# An antibody Fv against a helix-turn-helix protein

A threonine near the end of a helix stands out at this site, surrounded by residues from all three heavy-chain loops. It belongs to the target, a helix-turn-helix domain containing protein from Actinomycetes. All structures and binding outcomes here come from computation, with no experiment behind them.

Target sequence: MPRWESDAQGRLERAALDLFETQGFEGTAVAQIADAAGLKERSFYRYFPDKREVLFAGNELEAHLVAQVEAADPDVTPIEALLTALGTAEGIFRPREFLRRRGRVIAANPALPSAI

Starting antibody: VH: QVQLQQSDAELVKPGASVKISCKASGYDFTAFAIHWAKQKPEQGLEWIGYIRPYYGTAKYNEKFKGKATLTADKSSSTAYMQLNSLTSEDSAVYFCKRVLPDHWGQGTTLTVSS VL: DIQMTQSPASLSVSVGETVTITCRASENIYSTLAWYQQKQGKSPQLLVYAADKLADGVPSRFSGSGSGTQYSLKINSLQSEDFGSYYCQHSYTIPFTFGGGTRLEIK

Here is the predicted structure of the unmutated complex.
Amino acid sequence: MPRWESDAQGRLERAALDLFETQGFEGTAVAQIADAAGLKERSFYRYFPDKREVLFAGNELEAHLVAQVEAADPDVTPIEALLTALGTAEGIFRPREFLRRRGRVIAANPALPSAI
Amino acid sequence: QVQLQQSDAELVKPGASVKISCKASGYDFTAFAIHWAKQKPEQGLEWIGYIRPYYGTAKYNEKFKGKATLTADKSSSTAYMQLNSLTSEDSAVYFCKRVLPDHWGQGTTLTVSS
Amino acid sequence: DIQMTQSPASLSVSVGETVTITCRASENIYSTLAWYQQKQGKSPQLLVYAADKLADGVPSRFSGSGSGTQYSLKINSLQSEDFGSYYCQHSYTIPFTFGGGTRLEIK
């Protein structure tokens, strides 16, 4: 199960935010983000259609829980399946401080929408 | 209403050190990097490095490692650049700059003279 | 280090003329290029970012273009307040080097 902290999407999101905070949103290239995440530029586009969408990622928890419950061994109870899914969801959550940093970047760039 | 107010001009002797300040106002000082640049008279601009005030971490142009040290004081919203072992080659105007959006301090003139 | 070669170094022109200043990067900088204007005795001011996007408040007679290693700043119908120095700077990899500058003087 991919974890946000270690998976490619999480690395791209963190690399992008670091670059935006040091050199600005508009001053950062997708190639630069990919390189900082240890990926090729082409790999970025498997996760995001453009640089902007990196700042708005984050509906993974519900999809994760549904997928885990649906894939559960028929021999387990629905409660056991849900508890297992919650146990594996820990790495999907973005830290609150990361979300606050994203918010500050969005607010400082008038070309970006101010709400999700 | 973003403002970066730099410290006054300095006249110093070779071999001394100087600490130039850059006081930020009108935004969350900790959110974005502060960059520093050097401009010698009748010459272009050189990028020195940046500091990320929240983390206290800096990155440098290799040319300035050992010459410049970048720090930040979050409680006073002030970034600092210390220049060591001054020579006449360090005489220049020094600027601080914020990203997002781009805003420059007014510059600090350093004169190193015997 | 990525080198930025800016030309011309100086240019003497009349009000109303069109001027083009160029920057060449020694490597692809993926349009991470800014243009600054600096008046005598003042700090630089951002004109263009991301190679072709105008900063707020900059007159539309300024435009940026280019990609890869070749970039240009164009000033149409030059005004008296446009005289001064111009610099490009990339932000792809540290050090974020500047071009050598272009001094634009009234003829």

Numbering runs sequentially along each chain. Each step mutates the incumbent, the best design so far, and is compared with it.

## Around the target's Gly24 and Arg101

Is heavy-chain Leu100→Ser / light-chain Tyr30→Arg predicted to strengthen or weaken binding? Strengthen it, and both mutations carry forward. In CDR-H3, leucine lies against the target's Gly24 and Ala108; serine keeps the Gly24 contact and hydrogen-bonds to the target's Asn109. In CDR-L1, arginine rests on the target's Ala31, as tyrosine does. The new hydrogen bond is a plausible reason, though the mutations share the credit.

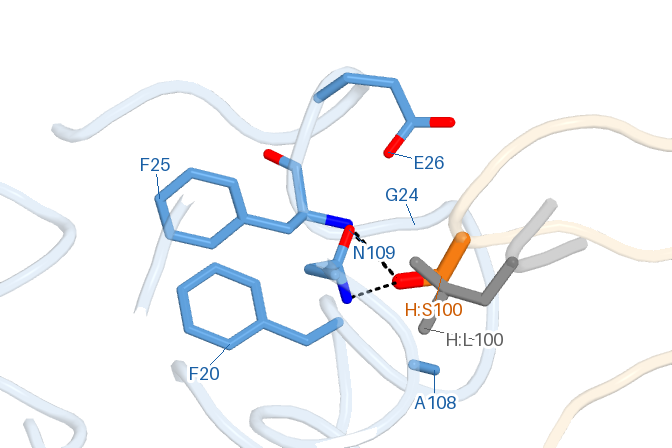
Heavy-chain Leu100→Ser near the target's Gly24, Ala108 and Asn109, with the old side chain gray, the new one orange and target residues blue. The close-ups each come from a single predicted structure, whose polar contacts are dashed; the description keeps to bonds found in a majority of the models.

Is predicted binding enhanced by heavy-chain Tyr54→Phe / Tyr55→Trp? No, it is diminished. In CDR-H2, Tyr54 grazes the target's Glu97, and phenylalanine merely brushes its Arg104 instead. Tryptophan leans on the target's Arg101, which Tyr55 hardly reaches in this incumbent. The contacts do not explain the loss.

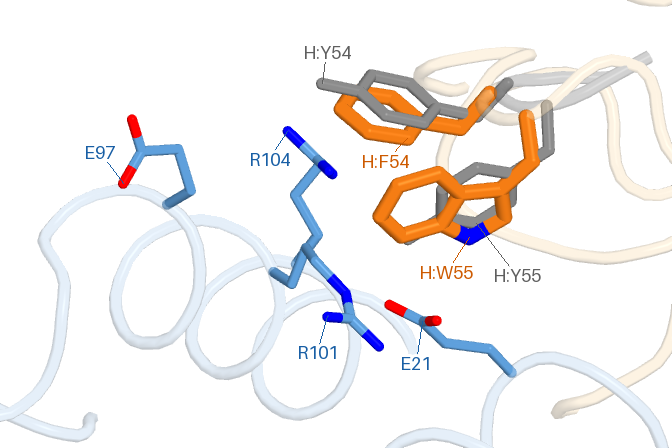
Heavy-chain Tyr54→Phe / Tyr55→Trp with the target's Glu97, Arg101 and Arg104.

Does heavy-chain Ser100→Gly / light-chain Arg30→Ser / Ser91→Leu weaken or strengthen modelled binding? It weakens it. Glycine gives up the hydrogen bond to the target's Asn109, and Ser30 only skims the target's Ala31. In CDR-L3, Leu91 keeps its backbone bonds to the target's Gln23 and Gln32 but lacks the hydroxyl to bond with Gly27. Any of these losses could contribute.

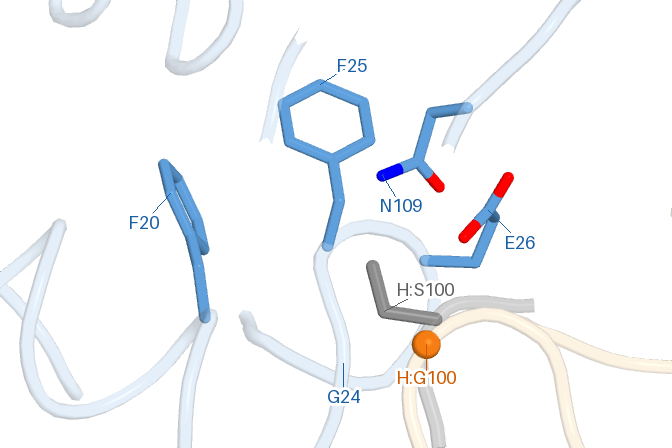
Heavy-chain Ser100→Gly beside the target's Gly24 and Asn109.

Does heavy-chain Tyr54→Leu / light-chain Tyr49→Phe / Ser91→Ile damage predicted binding? It doesn't; binding improves, and all three join the incumbent. Leu54 settles against the target's Arg101, whose long carbon stem can suit a nonpolar neighbour. Framework Phe49 preserves the contact with the target's Glu26. Ile91 trades serine's hydrogen bonds to the target's Gln23 and Gly27 for packing against both, keeping the backbone bond to Gln32. Closer packing may account for the gain.

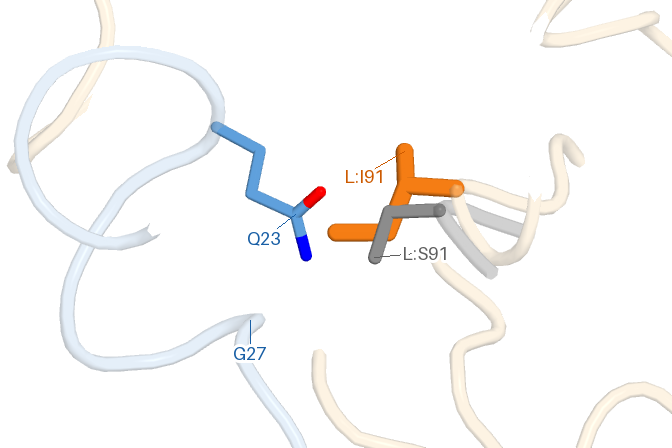
Light-chain Ser91→Ile with the target's Gln23 and Gly27.

## CDR-H1 and the target's Glu21 to Gln32 stretch

Is heavy-chain Ala33→Glu / light-chain Arg30→Phe expected to strengthen or weaken binding? Weaken it greatly, and the variant cannot be placed reliably, so its contacts are unknown. In the incumbent, Ala33 sits against the target's Thr22 and bonds backbone to backbone with its Glu21, while Arg30 touches the target's Ala31. Glutamate may crowd the threonine and repel Glu21, though Phe30 could also contribute.

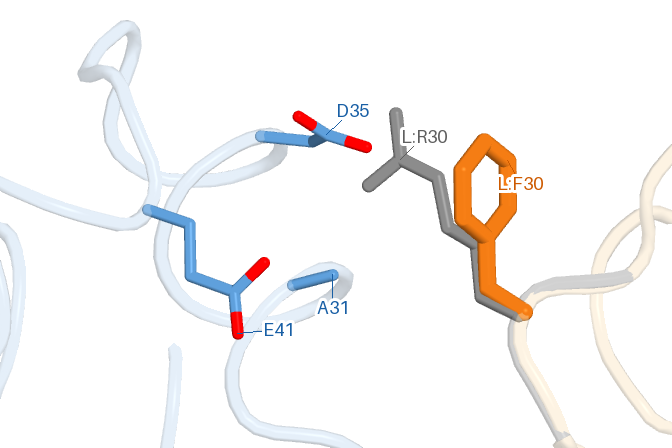
Light-chain Arg30→Phe, laid onto the earlier design's pose, near the target's Ala31 and Asp35.

Is modelled binding enhanced by heavy-chain Phe32→Leu / light-chain Ile94→Leu? Yes, and both mutations are kept. Phe32 touches the target's Glu21, Val105 and Ala108, whereas leucine retains only Ala108. Meanwhile heavy-chain Arg98 gains a hydrogen bond to that alanine's backbone, and heavy-chain Pro101 meets the target's Asn109 and Pro110. Neither residue at light-chain 94 makes lasting contact. The smaller side chain at heavy-chain 32 may let CDR-H3 settle closer.

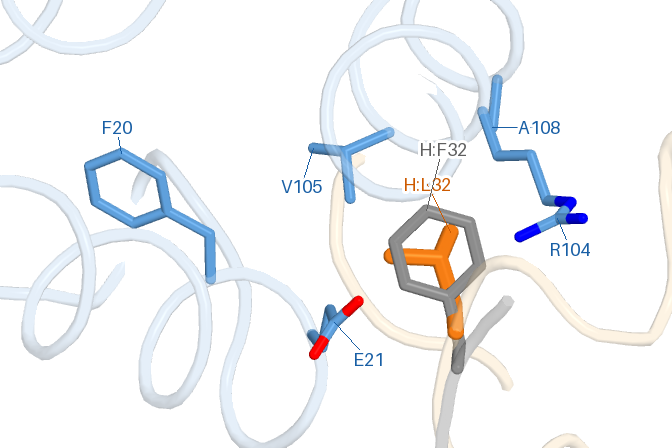
Heavy-chain Phe32→Leu with the target's Glu21, Val105 and Ala108.

Does heavy-chain Ser100→Leu / light-chain Ile91→Tyr weaken or strengthen predicted binding? It weakens it sharply. By now Ser100 nestles against the target's Gly24 and Phe25, hydrogen-bonding to the Phe25 backbone, Glu26 and Asn109. Leucine touches only Glu26, and heavy-chain Arg98 loses its bond to the target's Ala108. Tyr91 keeps isoleucine's contacts and adds a bond to the target's Gly27 backbone. Losing serine's polar network is a likely cost, and the bulky ring may be another.

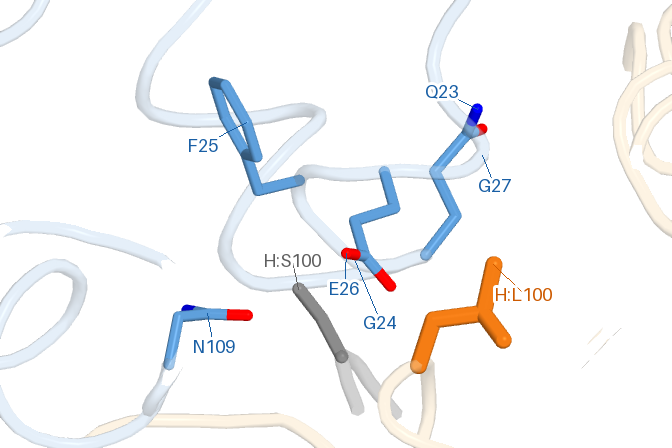
Heavy-chain Ser100→Leu among the target's Gly24, Phe25, Glu26 and Asn109.

Does light-chain Ile91→Thr / Thr93→Ser harm predicted binding? It doesn't; binding is about the same, and the incumbent stays. Threonine replaces isoleucine's packing on the target's Gln23 and Gly27 with hydrogen bonds to both, apparently an even exchange. Light-chain 93 has no persistent contact either way.

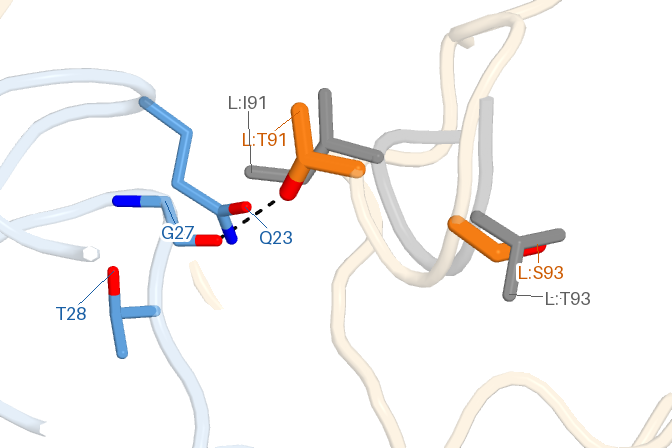
Light-chain Ile91→Thr / Thr93→Ser with the target's Gln23, Gly27 and Thr28.

Is heavy-chain Tyr27→Phe / Leu54→Ala / light-chain Ile91→Phe predicted to strengthen or weaken binding? Weaken it, by a wide margin. Phe27 loses tyrosine's faint contact with the target's Ala108, and Ala54 falls short of the target's Arg101. Phe91 still meets the target's Gln23 and Gln32 but no longer covers Gly27. Lost packing on both chains may be responsible.

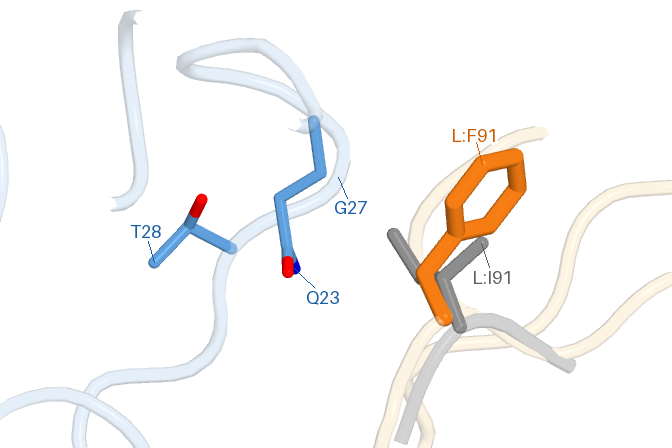
Light-chain Ile91→Phe beside the target's Gln23 and Gly27.

Is computed binding enhanced by heavy-chain Leu32→Pro / Ala33→Asp? No, it is greatly diminished, and no trustworthy arrangement of the complex emerges. The incumbent uses these residues to hold the target's Ala108, Glu21 and Thr22. Proline may distort the loop, while aspartate would put negative charge beside Glu21. Both acids tried at heavy-chain 33 accompany the same outcome, though neither is tested alone.

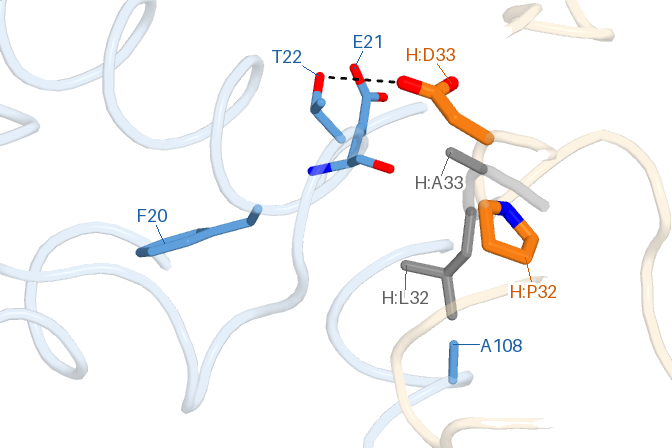
Heavy-chain Leu32→Pro / Ala33→Asp with the target's Glu21, Thr22 and Ala108.

## The target's charged residues and the Phe25 region

Does heavy-chain Asp28→Ala / light-chain Ile91→Asn weaken or strengthen predicted binding? Neither; it is roughly steady, and the incumbent is retained. Ala28 still touches the target's Arg104 but forfeits aspartate's salt bridge. Asn91 hydrogen-bonds to the target's Gly27 backbone in place of isoleucine's packing, and heavy-chain Ser100 loses its bond to the target's Asn109. The salt bridge may be dispensable, unless asparagine compensates.

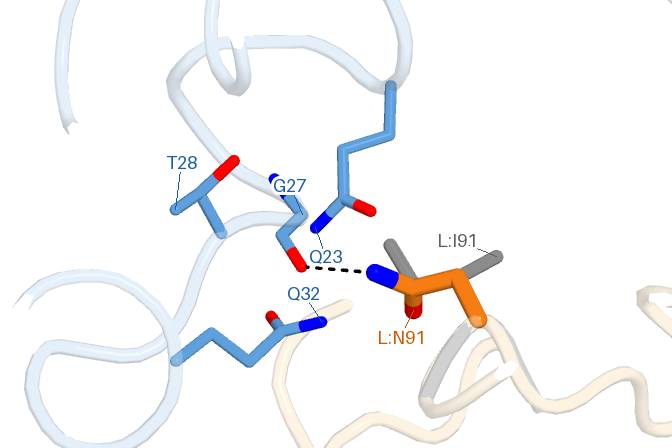
Light-chain Ile91→Asn with the target's Gln23, Gly27 and Gln32.

Does heavy-chain Ser100→Leu / light-chain Phe49→Gln damage modelled binding? It does; binding suffers. Leucine lies against the target's Gly24, Phe25, Val105 and Asn109 but makes none of serine's hydrogen bonds. Heavy-chain Arg98 and Pro101 also lose their hold on the target's Ala108 to Pro110. Gln49 meets the target's Glu26 as phenylalanine does, so suspicion falls mainly on leucine.

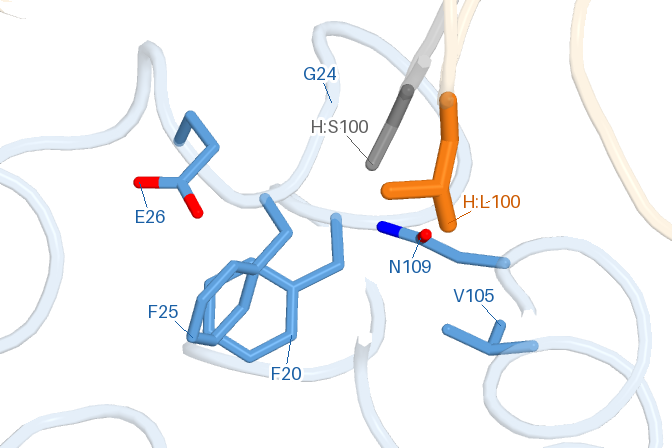
Heavy-chain Ser100→Leu with the target's Gly24, Phe25, Val105 and Asn109.

Is heavy-chain Ala31→Ser / Ser100→Leu / light-chain Ile91→Gly expected to strengthen or weaken binding? Weaken it substantially. Ser31 keeps alanine's contact with the target's Arg104, but Leu100 swaps serine's network for a touch on the target's Glu26. Gly91 makes backbone bonds to the target's Gln23 and Gln32 yet has no side chain to pack with. The losses in CDR-H3 and CDR-L3 may compound each other.

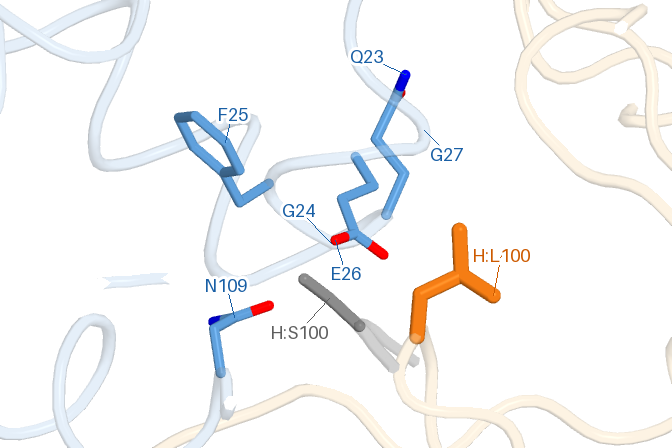
Heavy-chain Ser100→Leu near the target's Gly24, Phe25 and Glu26.

Is predicted binding enhanced by heavy-chain Arg52→Asn / Tyr55→Leu? No, it falls steeply. Arg52 forms salt bridges with the target's Asp18 and Glu21 and rests on Thr22, despite the like charge of nearby Arg101. Short, neutral asparagine scarcely reaches Glu21. Leu55 loses the hydrogen bond that tyrosine makes to the target's Arg101 in this incumbent, and some CDR-H3 bonds also disappear. The lost charge pairing is probably a major cost.

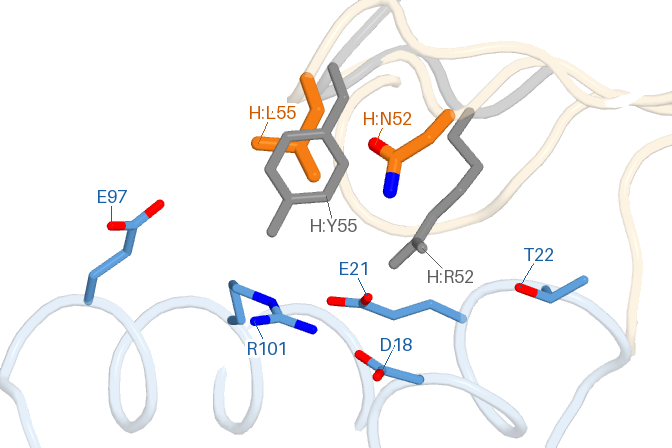
Heavy-chain Arg52→Asn / Tyr55→Leu with the target's Asp18, Glu21, Thr22 and Arg101.

Does heavy-chain Ser100→Glu / light-chain Phe49→Tyr / Ile91→Thr weaken or strengthen computed binding? It weakens it. Glutamate keeps a bond to the target's Asn109 and bonds to the backbone from Phe25 through Gly27. Tyr49 still touches the target's Glu26, and Thr91, tolerated earlier, again bonds to the target's Gln23 and Gly27. The contacts show no clear cause, though confining an acid beside Glu26 may be costly.

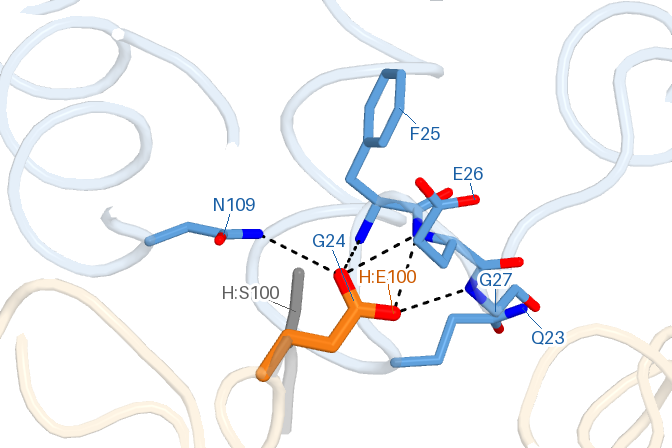
Heavy-chain Ser100→Glu with the target's Phe25, Glu26, Gly27 and Asn109.

## The whole interface

The best design combines heavy-chain Phe32→Leu / Tyr54→Leu / Leu100→Ser with light-chain Tyr30→Arg / Tyr49→Phe / Ser91→Ile / Ile94→Leu. It is predicted to bind far better than the start, with a confidently modelled interface.

Its sequence: VH: QVQLQQSDAELVKPGASVKISCKASGYDFTALAIHWAKQKPEQGLEWIGYIRPLYGTAKYNEKFKGKATLTADKSSSTAYMQLNSLTSEDSAVYFCKRVSPDHWGQGTTLTVSS VL: DIQMTQSPASLSVSVGETVTITCRASENIRSTLAWYQQKQGKSPQLLVFAADKLADGVPSRFSGSGSGTQYSLKINSLQSEDFGSYYCQHIYTLPFTFGGGTRLEIK

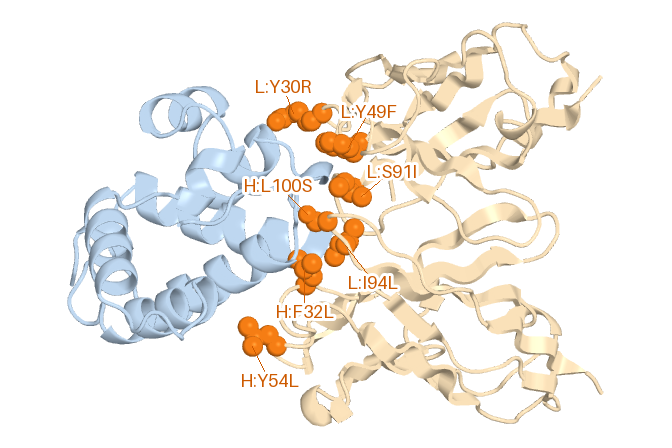
The final complex, with the target pale blue, the antibody pale orange and side chains that differ from the start as orange spheres.

Because mutations always come in groups, preferences at single positions are inferences. The predictions favor a small, uncharged residue at heavy-chain 33, joining heavy-chain His35 and Tyr50 around the target's Thr22. They favor a long positive side chain at heavy-chain 52 for the target's Asp18 and Glu21, with heavy-chain Leu54 and Tyr55 meeting the target's Arg101.

At heavy-chain 100 they favor serine, small and able to hydrogen-bond between the target's Phe25 and Asn109. Leucine at heavy-chain 32 accompanies added CDR-H3 contact with the target's Ala108 to Pro110. Light-chain 91 suits isoleucine, threonine or asparagine beside the target's Gln23 and Gly27, and light-chain Arg30 forms a salt bridge with the target's Asp35 in the final model.

The predictions argue against acids at heavy-chain 33, against leucine, glycine or glutamate at heavy-chain 100, against aromatic rings, leucine or glycine at light-chain 91, and against giving up heavy-chain Arg52 and Tyr55 together.